Nanobody side chains at the surface of a helix-turn-helix regulator

This site presents two kinds of chemistry at once. Its mostly helical surface mixes leucines and aromatic rings, which are favorable to bury, with charged side chains, which are costly to strip of water. The target is a helix-turn-helix transcriptional regulator from the Terrabacteria group, possibly just one domain of it, and the binder is a nanobody. Nothing here is measured: all structures and outcomes are predictions.

Target sequence: MHYGQVIKAKRQAQSLSSQKLADILGINRSALCLYETGKRNVSKNHAKIMENYINGRYDIAIRDMLLSNLRKKYEHLTGRKGLEFWE

Starting nanobody: QVQLVESGGGLVQAGGSLRLSCAASGRISSDAIAGWFRQAPGKEREFVAVVIVLIDRTDYAHSVKGRFTISRDNAKNTVYLQMNSLKPEDTAVYYCAVIHFGGGLGFKTYWGQGTQVTVSS

Structure prediction before any mutation:
């Protein structure tokens, strides 16, 4: 599997838009898109970040951030605490 | 940026069914939460149901559990509320709502104009 295809497949499995992942990783969205399609080689500055992402260094933080944001939206919209929601 | 239009309301006899639709014009992000609320005359707007597609979860107010079902059609960019075993107490204006991230300013909630549901005894 092409390196960019691995990045895109993981991002999609985590239900992240390209903009959201780019924001998390601190890189430009257009650069991320070009890396994912293979139209640009990953720069040296970005290679460590991409390697860390592929290897799961950010997975717990990403999951925690996504769940926290969903909880905040749910509570804001409904006024209810979703205790089972967070198990 | 996102406009929500409810439809499917009307007059129905107690015990009957209605299906409400909420069509969105514009993109709804995959991490958005969509829901239905209602407001009867002289009462505050109250929660009815939500769907959270990202984690495959739904939630309902106790008063409608077992009778109402929320669902989503991604192809049509539409959220539905199937209302069965309707009671006169369900009479209200029903509103669709969607909550998004608001570009660094916190959450943004979009509301529809509402659709009237009247349940006669």
């Amino acid at each position: 599997m092409h390196y960019g295809q691995v990045i895109k497949a993981k991002r999609q499995a985590q239900s992240l838009s390209s903009q959201k992942l780019a924001d998390i990783l601190g890189i430009n969205r257009s650069a991320l898109c070009l890396y994912e399609t293979g139209k640009r080689n990953v720069s040296k500055n970005h290679a460590k970040i991409m390697e860390n992402y592929i290897n799961g260094r950010y997975d717990i933080a990403i999951r925690d951030m996504l769940l926290s944001n969903l909880r905040k939206k749910y509570e804001h919209l409904t006024g209810r605490k979703g205790l089972e929601f967070w198990e | 940026q996102v406009q929500l239009v409810e439809s499917g309301g009307g007059l129905v006899q107690a015990g009957g069914s209605l299906r409400l639709s909420c069509a969105a014009s514009g993109r709804i992000s995959s991490d958005a939460i969509a829901g239905w609320f209602r407001q009867a005359p002289g009462k505050e707007r109250e929660f009815v149901a939500v769907v959270i597609v990202l984690i495959d979860r739904t939630d309902y107010a106790h008063s409608v559990k077992g009778r109402f079902t929320i669902s989503r059609d991604n192809a049509k960019n539409t959220v539905y509320l199937q209302m069965n075993s309707l009671k006169p107490e369900d009479t209200a204006v029903y509103y669709c709502a969607v909550i998004h991230f608001g570009g660094g300013l916190g959450f943004k909630t979009y509301w529809g104009q509402g659709t009237q549901v009247t349940v006669s005894s």

Residues are numbered sequentially along each chain, not by an antibody scheme. All changes are in the binder, and each mutant is made from the running best and compared with it.

H100E/F101D puts two acids into CDR3. His100 has no steady contact with the target, and Phe101 only grazes target Lys20, Asn69 and Lys73. The predicted call is greatly enhanced binding, and this mutant becomes the running best. Asp101 forms salt bridges with both lysines, while Glu100 just reaches target Lys73. A carboxylate probably suits this positive patch better than a phenyl ring, though the two changes are not tested apart.

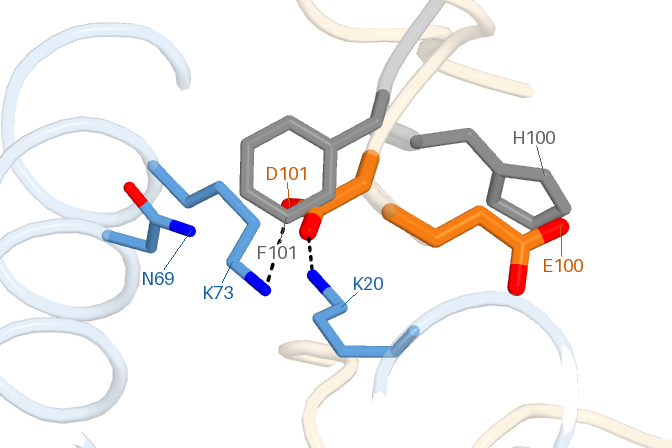
F101D and H100E beside target Lys20, Asn69 and Lys73, with old side chains gray, new ones orange and target residues blue. Only one of the repeated predictions is pictured each time, with dashes for its possible hydrogen bonds; some don't hold up in repeat predictions, and the text doesn't count them.

D31R/L54I/I99A/D101N alters all three loops. Asp31 in CDR1 and Asp101 each pair with target Lys20 and Lys73, Leu54 in CDR2 rests on target Leu70, and Ile99 in CDR3 lies against target Lys73, His76 and Leu77. The mutant is predicted to associate far less readily than the running best and is dropped. No reliable pose emerges. Removing two acids and adding an arginine near the lysines is a plausible cause, as is shrinking Ile99.

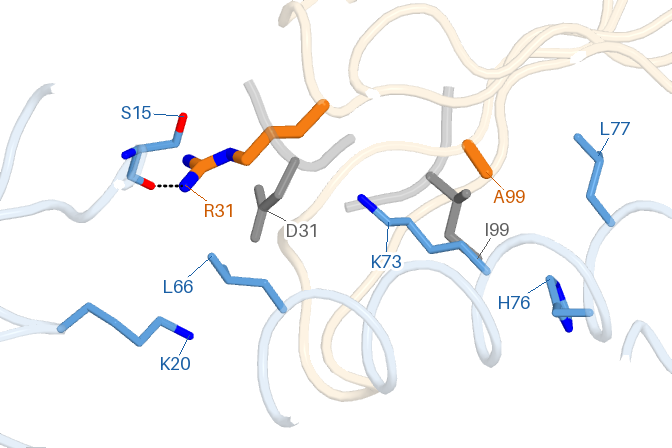
D31R and I99A with target Lys20, Lys73, His76 and Leu77.

D31W/I55T replaces the lysine-paired Asp31 along with Ile55, a CDR2 residue that touches target Phe85 and Trp86. Following these changes, the modelled complex is about equally stable, so the running best stands. Trp31 hydrogen-bonds to the backbone of target Gln14 and Ser15 and covers target Leu66 and Leu70, while Thr55 keeps only target Phe85. The new burial may roughly repay the lost salt bridges.

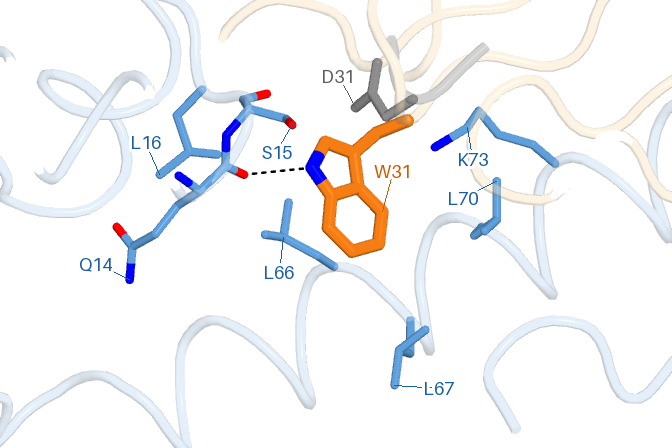
D31W among target Gln14, Ser15, Leu66, Leu70 and Lys73.

S29D/D31W combines the same replacement of Asp31 with an acid at Ser29, a CDR1 residue with no steady partner. The predicted call is sharply reduced binding, and the mutant is set aside. Neither new residue holds on to the target, and CDR3 loses contacts with target Lys72 and His76. The salt bridges of Asp31 appear to be surrendered with little in return.

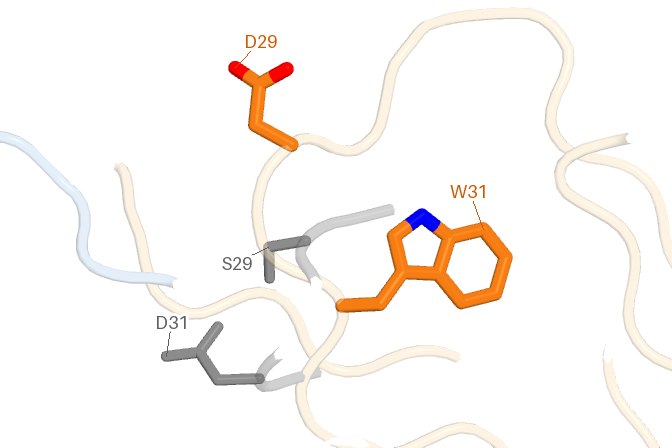
D31W and S29D, with the old binder laid onto the new pose and no target residue near enough to draw.

S29D/D31W/A34M/G103A repeats that pair and adds changes at Ala34 in CDR1 and Gly103 in CDR3, neither of which has a steady target contact. This mutant is expected to associate more readily than the running best and takes its place. Asp29 now forms a salt bridge with target Lys20. Trp31 hydrogen-bonds to the backbone of target Ser15 and lies on target Leu66, Leu67 and Leu70. Met34 and Ala103 make no steady contact, yet they are all that separates this mutant from the previous one, so one or both may help by shaping the loops.

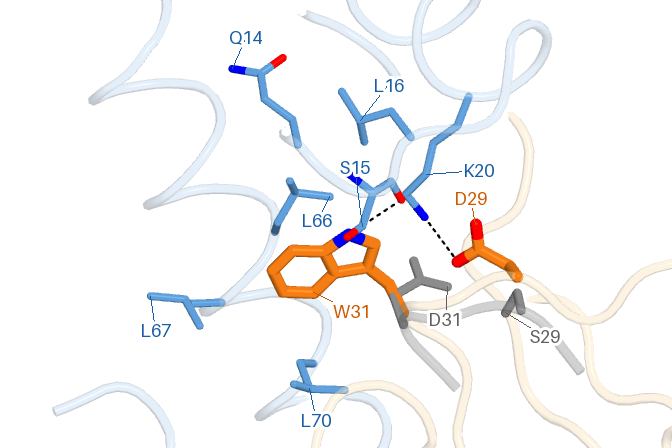
D31W and S29D with target Ser15, Lys20, Leu66, Leu67 and Leu70.

I33F/I99L changes Ile33 in CDR1, which sits against target Leu70, Lys73, Tyr74 and Leu77, and Ile99, which meets target Lys73, His76 and Leu77. Following the pair, the computed complex is much less stable, and neither change is kept. Phe33 retains the same partners, but Leu99 reaches only target Lys73. Both residues remain hydrophobic, which suggests that shape matters along this helix.

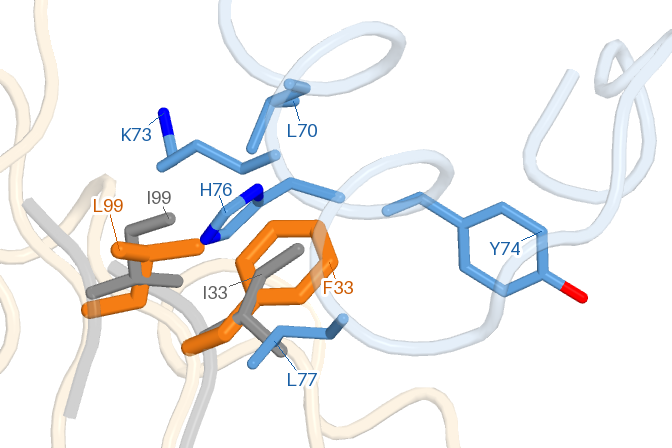
I33F and I99L against target Leu70, Lys73, Tyr74, His76 and Leu77.

I99Y/D101Q replaces that same Ile99 and Asp101, which bridges target Lys20 and Lys73 and touches target Asn69. The predicted call is reduced binding, leaving the running best in place. Tyr99 loses target His76. Gln101 makes hydrogen bonds involving target Lys20, Leu66 and Asn69, but these neutral interactions may not make up for the salt bridges.

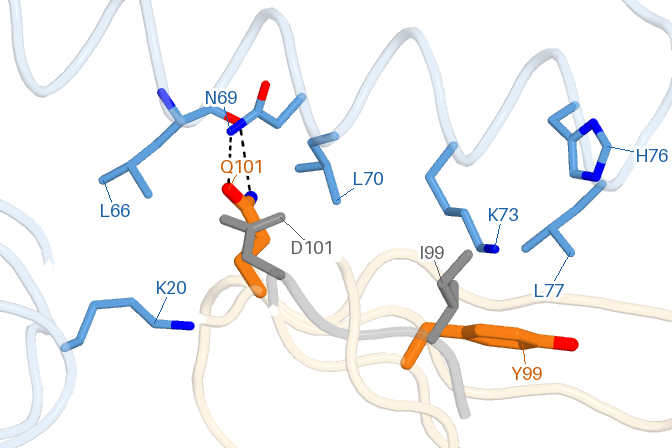
D101Q and I99Y with target Lys20, Leu66, Asn69, Lys73, His76 and Leu77.

W31F/L54Y exchanges Trp31, which spans target Ser15 and the nearby leucines, and Leu54, which now only brushes target Ser15. The mutant is predicted to associate less readily than the running best and is not kept. Tyr54 hydrogen-bonds to the backbone of target Gln14 and contacts target Leu66 and Leu70. Phe31, lacking the indole NH, loses the hydrogen bond to target Ser15, and binder Asp29 loses its salt bridge. These losses seem to outweigh what the tyrosine adds.

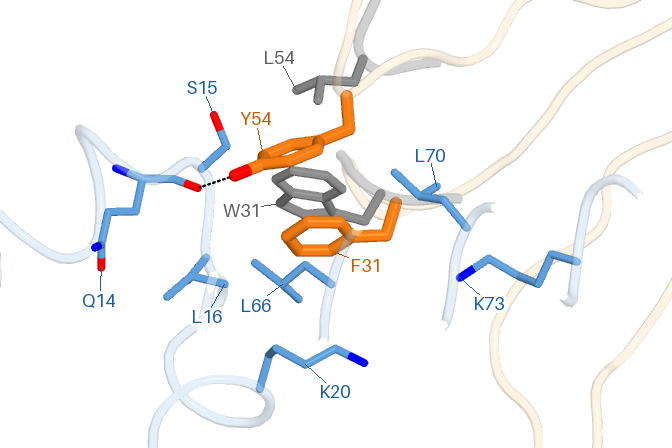
W31F and L54Y near target Gln14, Ser15, Lys20, Leu66 and Leu70.

E100Q/D101L neutralizes Glu100, at the edge of target Lys73, and Asp101, the partner of target Lys20 and Lys73. Following these changes, the complex is predicted to be far less stable, so both acids stay. The binder shifts, with Leu101 settling on target Ser15 and Leu66 and Gln100 holding nothing steadily. The charge pairs probably help to set the binder's position.

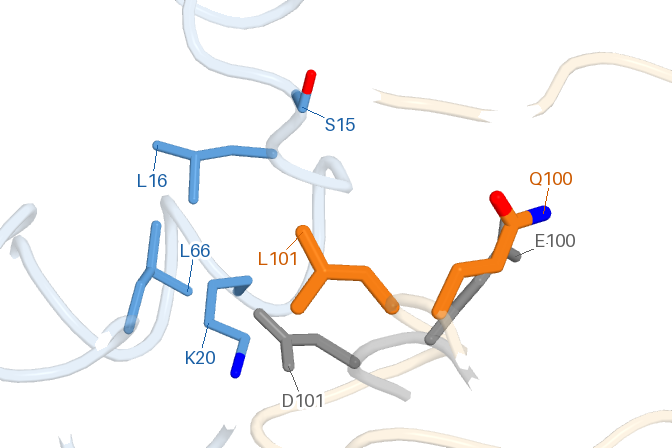
D101L and E100Q with target Ser15, Leu16, Lys20 and Leu66, the old binder laid onto the new pose.

S30T/A32K/D59F/D101E includes two CDR1 residues, Ser30 and Ala32, that skim target Ser15 and Lys73 respectively. Asp59 in CDR2 hydrogen-bonds to target Tyr74 and pairs with target Arg80, and Asp101 bridges the two target lysines. The predicted call is greatly reduced binding, and the mutant is discarded. In a shifted pose, Lys32 reaches target Ser15 and Leu70, Phe59 trades polar bonds for contact with target Tyr74, Glu84 and Phe85, and Glu101 pairs only with target Lys20. Lost charge pairing is a likely contributor.

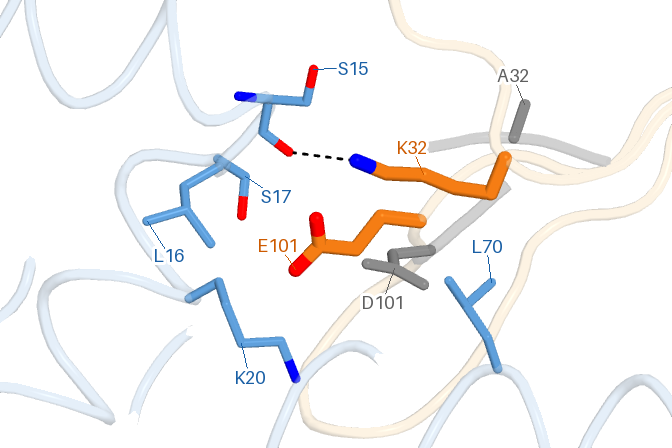
D101E and A32K with target Ser15, Lys20 and Leu70, the old binder laid onto the new pose.

R57N/F107L changes Arg57 in CDR2, which leans on target Phe85, and Phe107 in CDR3, which covers target Asn69, Lys72 and Lys73. The mutant is expected to associate about as readily as the running best, which is retained. Asn57 still touches target Phe85 and hydrogen-bonds to its backbone, and Leu107 keeps both lysines. The smaller residues apparently do much the same work.

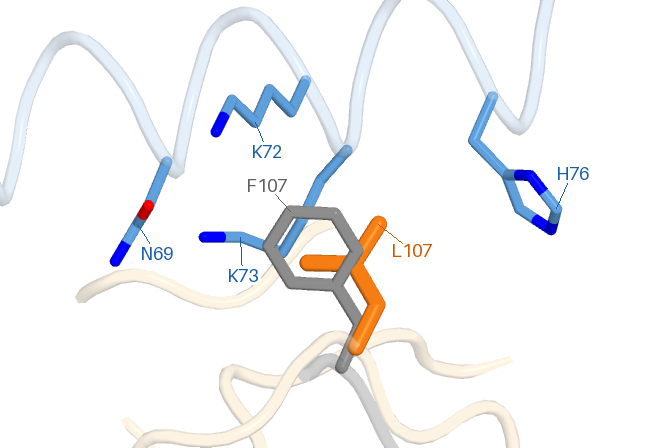
F107L beside target Asn69, Lys72, Lys73 and His76.

I33W/F107M enlarges Ile33, seated among target Leu70, Lys73, Tyr74 and Leu77, and again replaces Phe107 on the target lysines. Following these changes, the modelled complex is far less stable, and the mutant is dropped. There is no dependable pose to inspect. Since position 107 seems to tolerate leucine, crowding by Trp33 is the likelier cause.

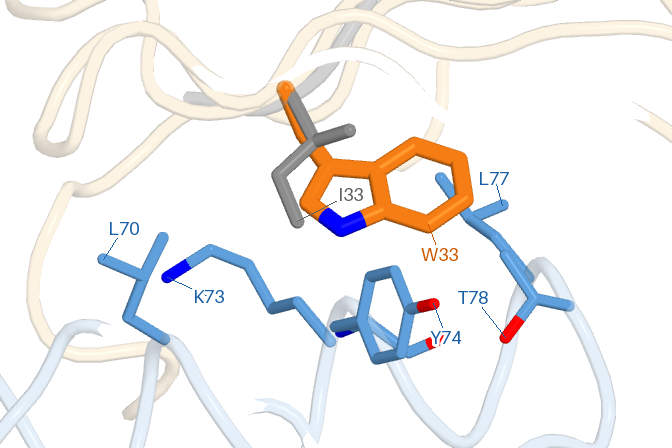
I33W laid onto the earlier design's pose, with target Leu70, Lys73, Tyr74, Leu77 and Thr78.

I33S/I55S/E100L/T109V puts serines at that same Ile33 and at Ile55, which touches target Phe85. Glu100 grazes target Lys73, and Thr109 in CDR3 has no steady partner. The predicted call is much weaker binding, so nothing carries forward. The binder cannot be placed with confidence. Lost hydrophobic contact at position 33 could contribute, but the four changes cannot be separated.

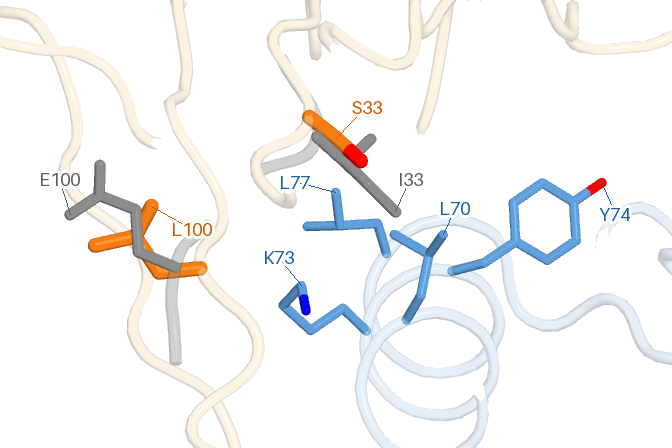
I33S and E100L laid onto the earlier design's pose, with target Leu70, Lys73, Tyr74 and Leu77.

I33A/D101F trims Ile33 where it meets the target helix and returns the lysine-bridging Asp101 to phenylalanine. The mutant is predicted to associate far less readily than the running best and is set aside. Again no pose is trustworthy, perhaps because a hydrophobic anchor and a charged one are removed together.

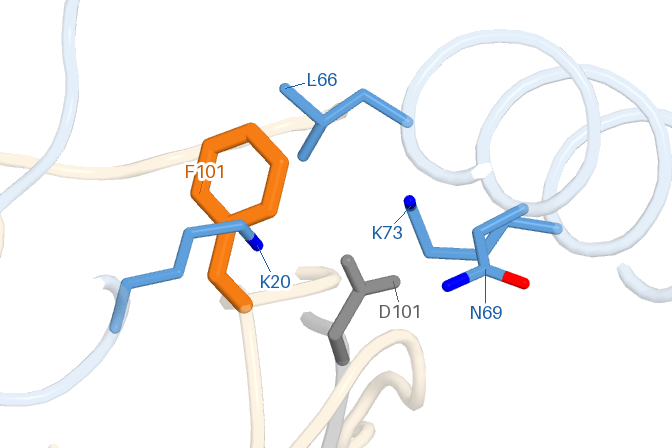
D101F laid onto the earlier design's pose, with target Lys20, Leu66, Asn69 and Lys73.

W31S/I33Y/I52V/I99V changes Trp31, Ile33 and Ile99, which line the target helix from Leu66 to Leu77, and Ile52 in CDR2, which contacts target Leu70 and Phe85. Following these changes, the computed complex is much less stable, and the running best stands. No reliable contacts can be assigned. Shrinking three side chains while enlarging a fourth probably spoils the fit of the hydrophobic face.

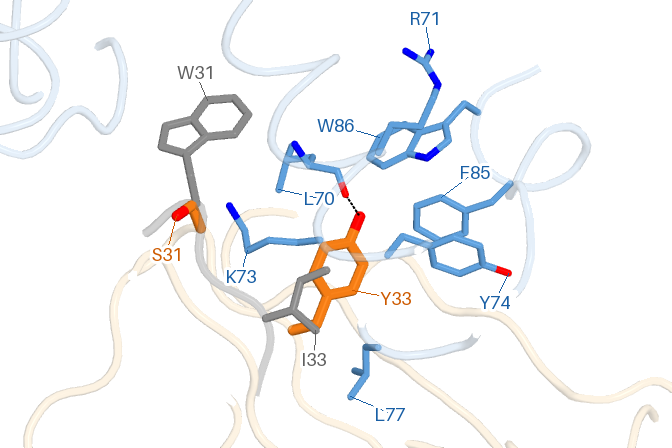
I33Y and W31S with target Leu70, Lys73, Tyr74, Leu77, Phe85 and Trp86.

S30A/T109Q alters Ser30, in slight contact with target Ser15, and Thr109, which has no steady contact. The predicted call is essentially unchanged binding, and the mutant is not adopted. Ala30 grazes the same serine, and Gln109 gains a hydrogen bond to target His76. That bond may be worth little more than one to water, or may be offset by contacts lost with target Leu67 and Asn69.

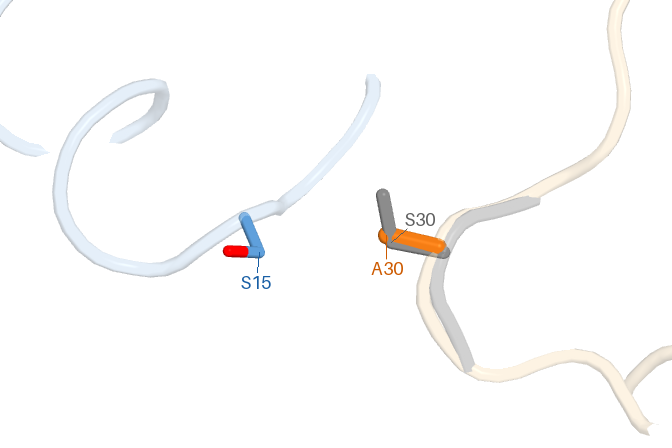
S30A next to target Ser15.

D29Y/W31M/I52T/R57W replaces Asp29, paired with target Lys20, and Trp31, on target Ser15 and the leucines, along with Ile52 and Arg57, which both touch target Phe85. The mutant is expected to associate less readily than the running best and is dropped. Trp57 meets target Tyr74, Phe85 and Trp86, and Met31 keeps some leucine contact. However, Tyr29 finds no partner and Thr52 only brushes target Trp86, so the added aromatic contact seems too little to cover the losses.

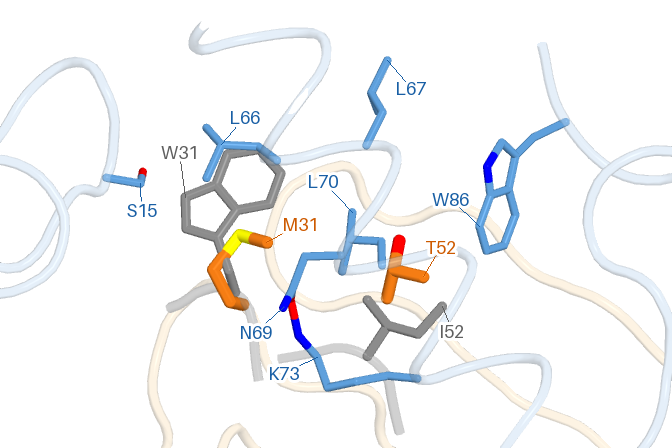
W31M and I52T with target Ser15, Leu66, Asn69, Leu70 and Trp86.

I55T/G102T places threonines at Ile55, which rests on target Phe85, and at Gly102, a CDR3 residue without a steady contact. Following the pair, the complex is predicted to be more stable, and this becomes the running best. Neither threonine touches the target steadily, so direct contacts do not explain the gain. Elsewhere, binder Val50 picks up target Tyr74 and binder Leu105 picks up target Met65. Thr102 may restrict CDR3 usefully, but it is never tested alone.

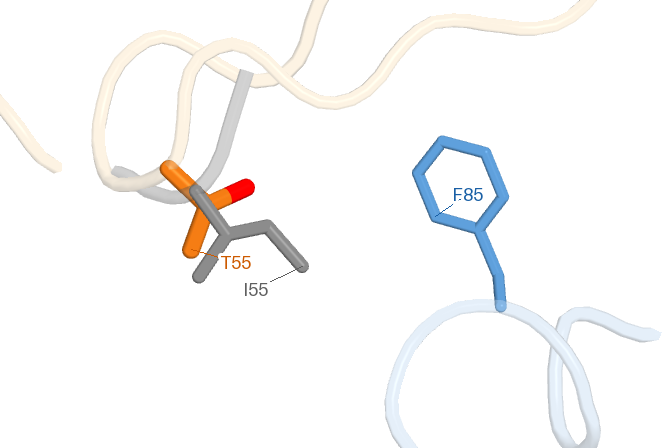
I55T beside target Phe85.

The best design overall carries S29D/D31W/A34M/I55T/H100E/F101D/G102T/G103A. It is predicted to bind far better than the starting nanobody, and its interface is modelled with confidence.

Final sequence: QVQLVESGGGLVQAGGSLRLSCAASGRIDSWAIMGWFRQAPGKEREFVAVVIVLTDRTDYAHSVKGRFTISRDNAKNTVYLQMNSLKPEDTAVYYCAVIEDTAGLGFKTYWGQGTQVTVSS

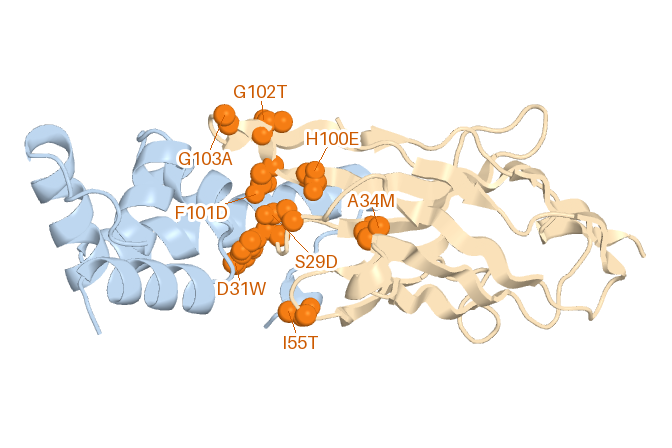
The whole final complex, with the target pale blue, the binder pale orange and side chains that differ from the start as orange spheres.

The predictions favor a binder with a closely fitted hydrophobic face and acids placed against the target's basic residues. Binder Asp101 pairs with target Lys20 and Lys73, Asp29 with target Lys20, and Asp59 with target Arg80. Binder Ile33 and Ile99 supply branched aliphatic side chains for the target helix between Leu70 and Leu77, supported by binder Phe37, Phe47, Val50, Ile52 and Phe107. Tryptophan at binder position 31 offers both leucine contact and a hydrogen bond to the target backbone, but it appears as a gain only alongside other loop changes. Binder positions 30, 55, 57, 107 and 109 seem to allow some variation.

The predictions disfavor mutants that replace binder Asp101, even with glutamate, or that make binder Ile33 or Ile99 larger, smaller or differently branched. Those changes always come with others, so the case against them rests on a repeated pattern. Extra hydrogen bonds or aromatic contacts are not expected to help reliably when they cost existing salt bridges or a snug fit.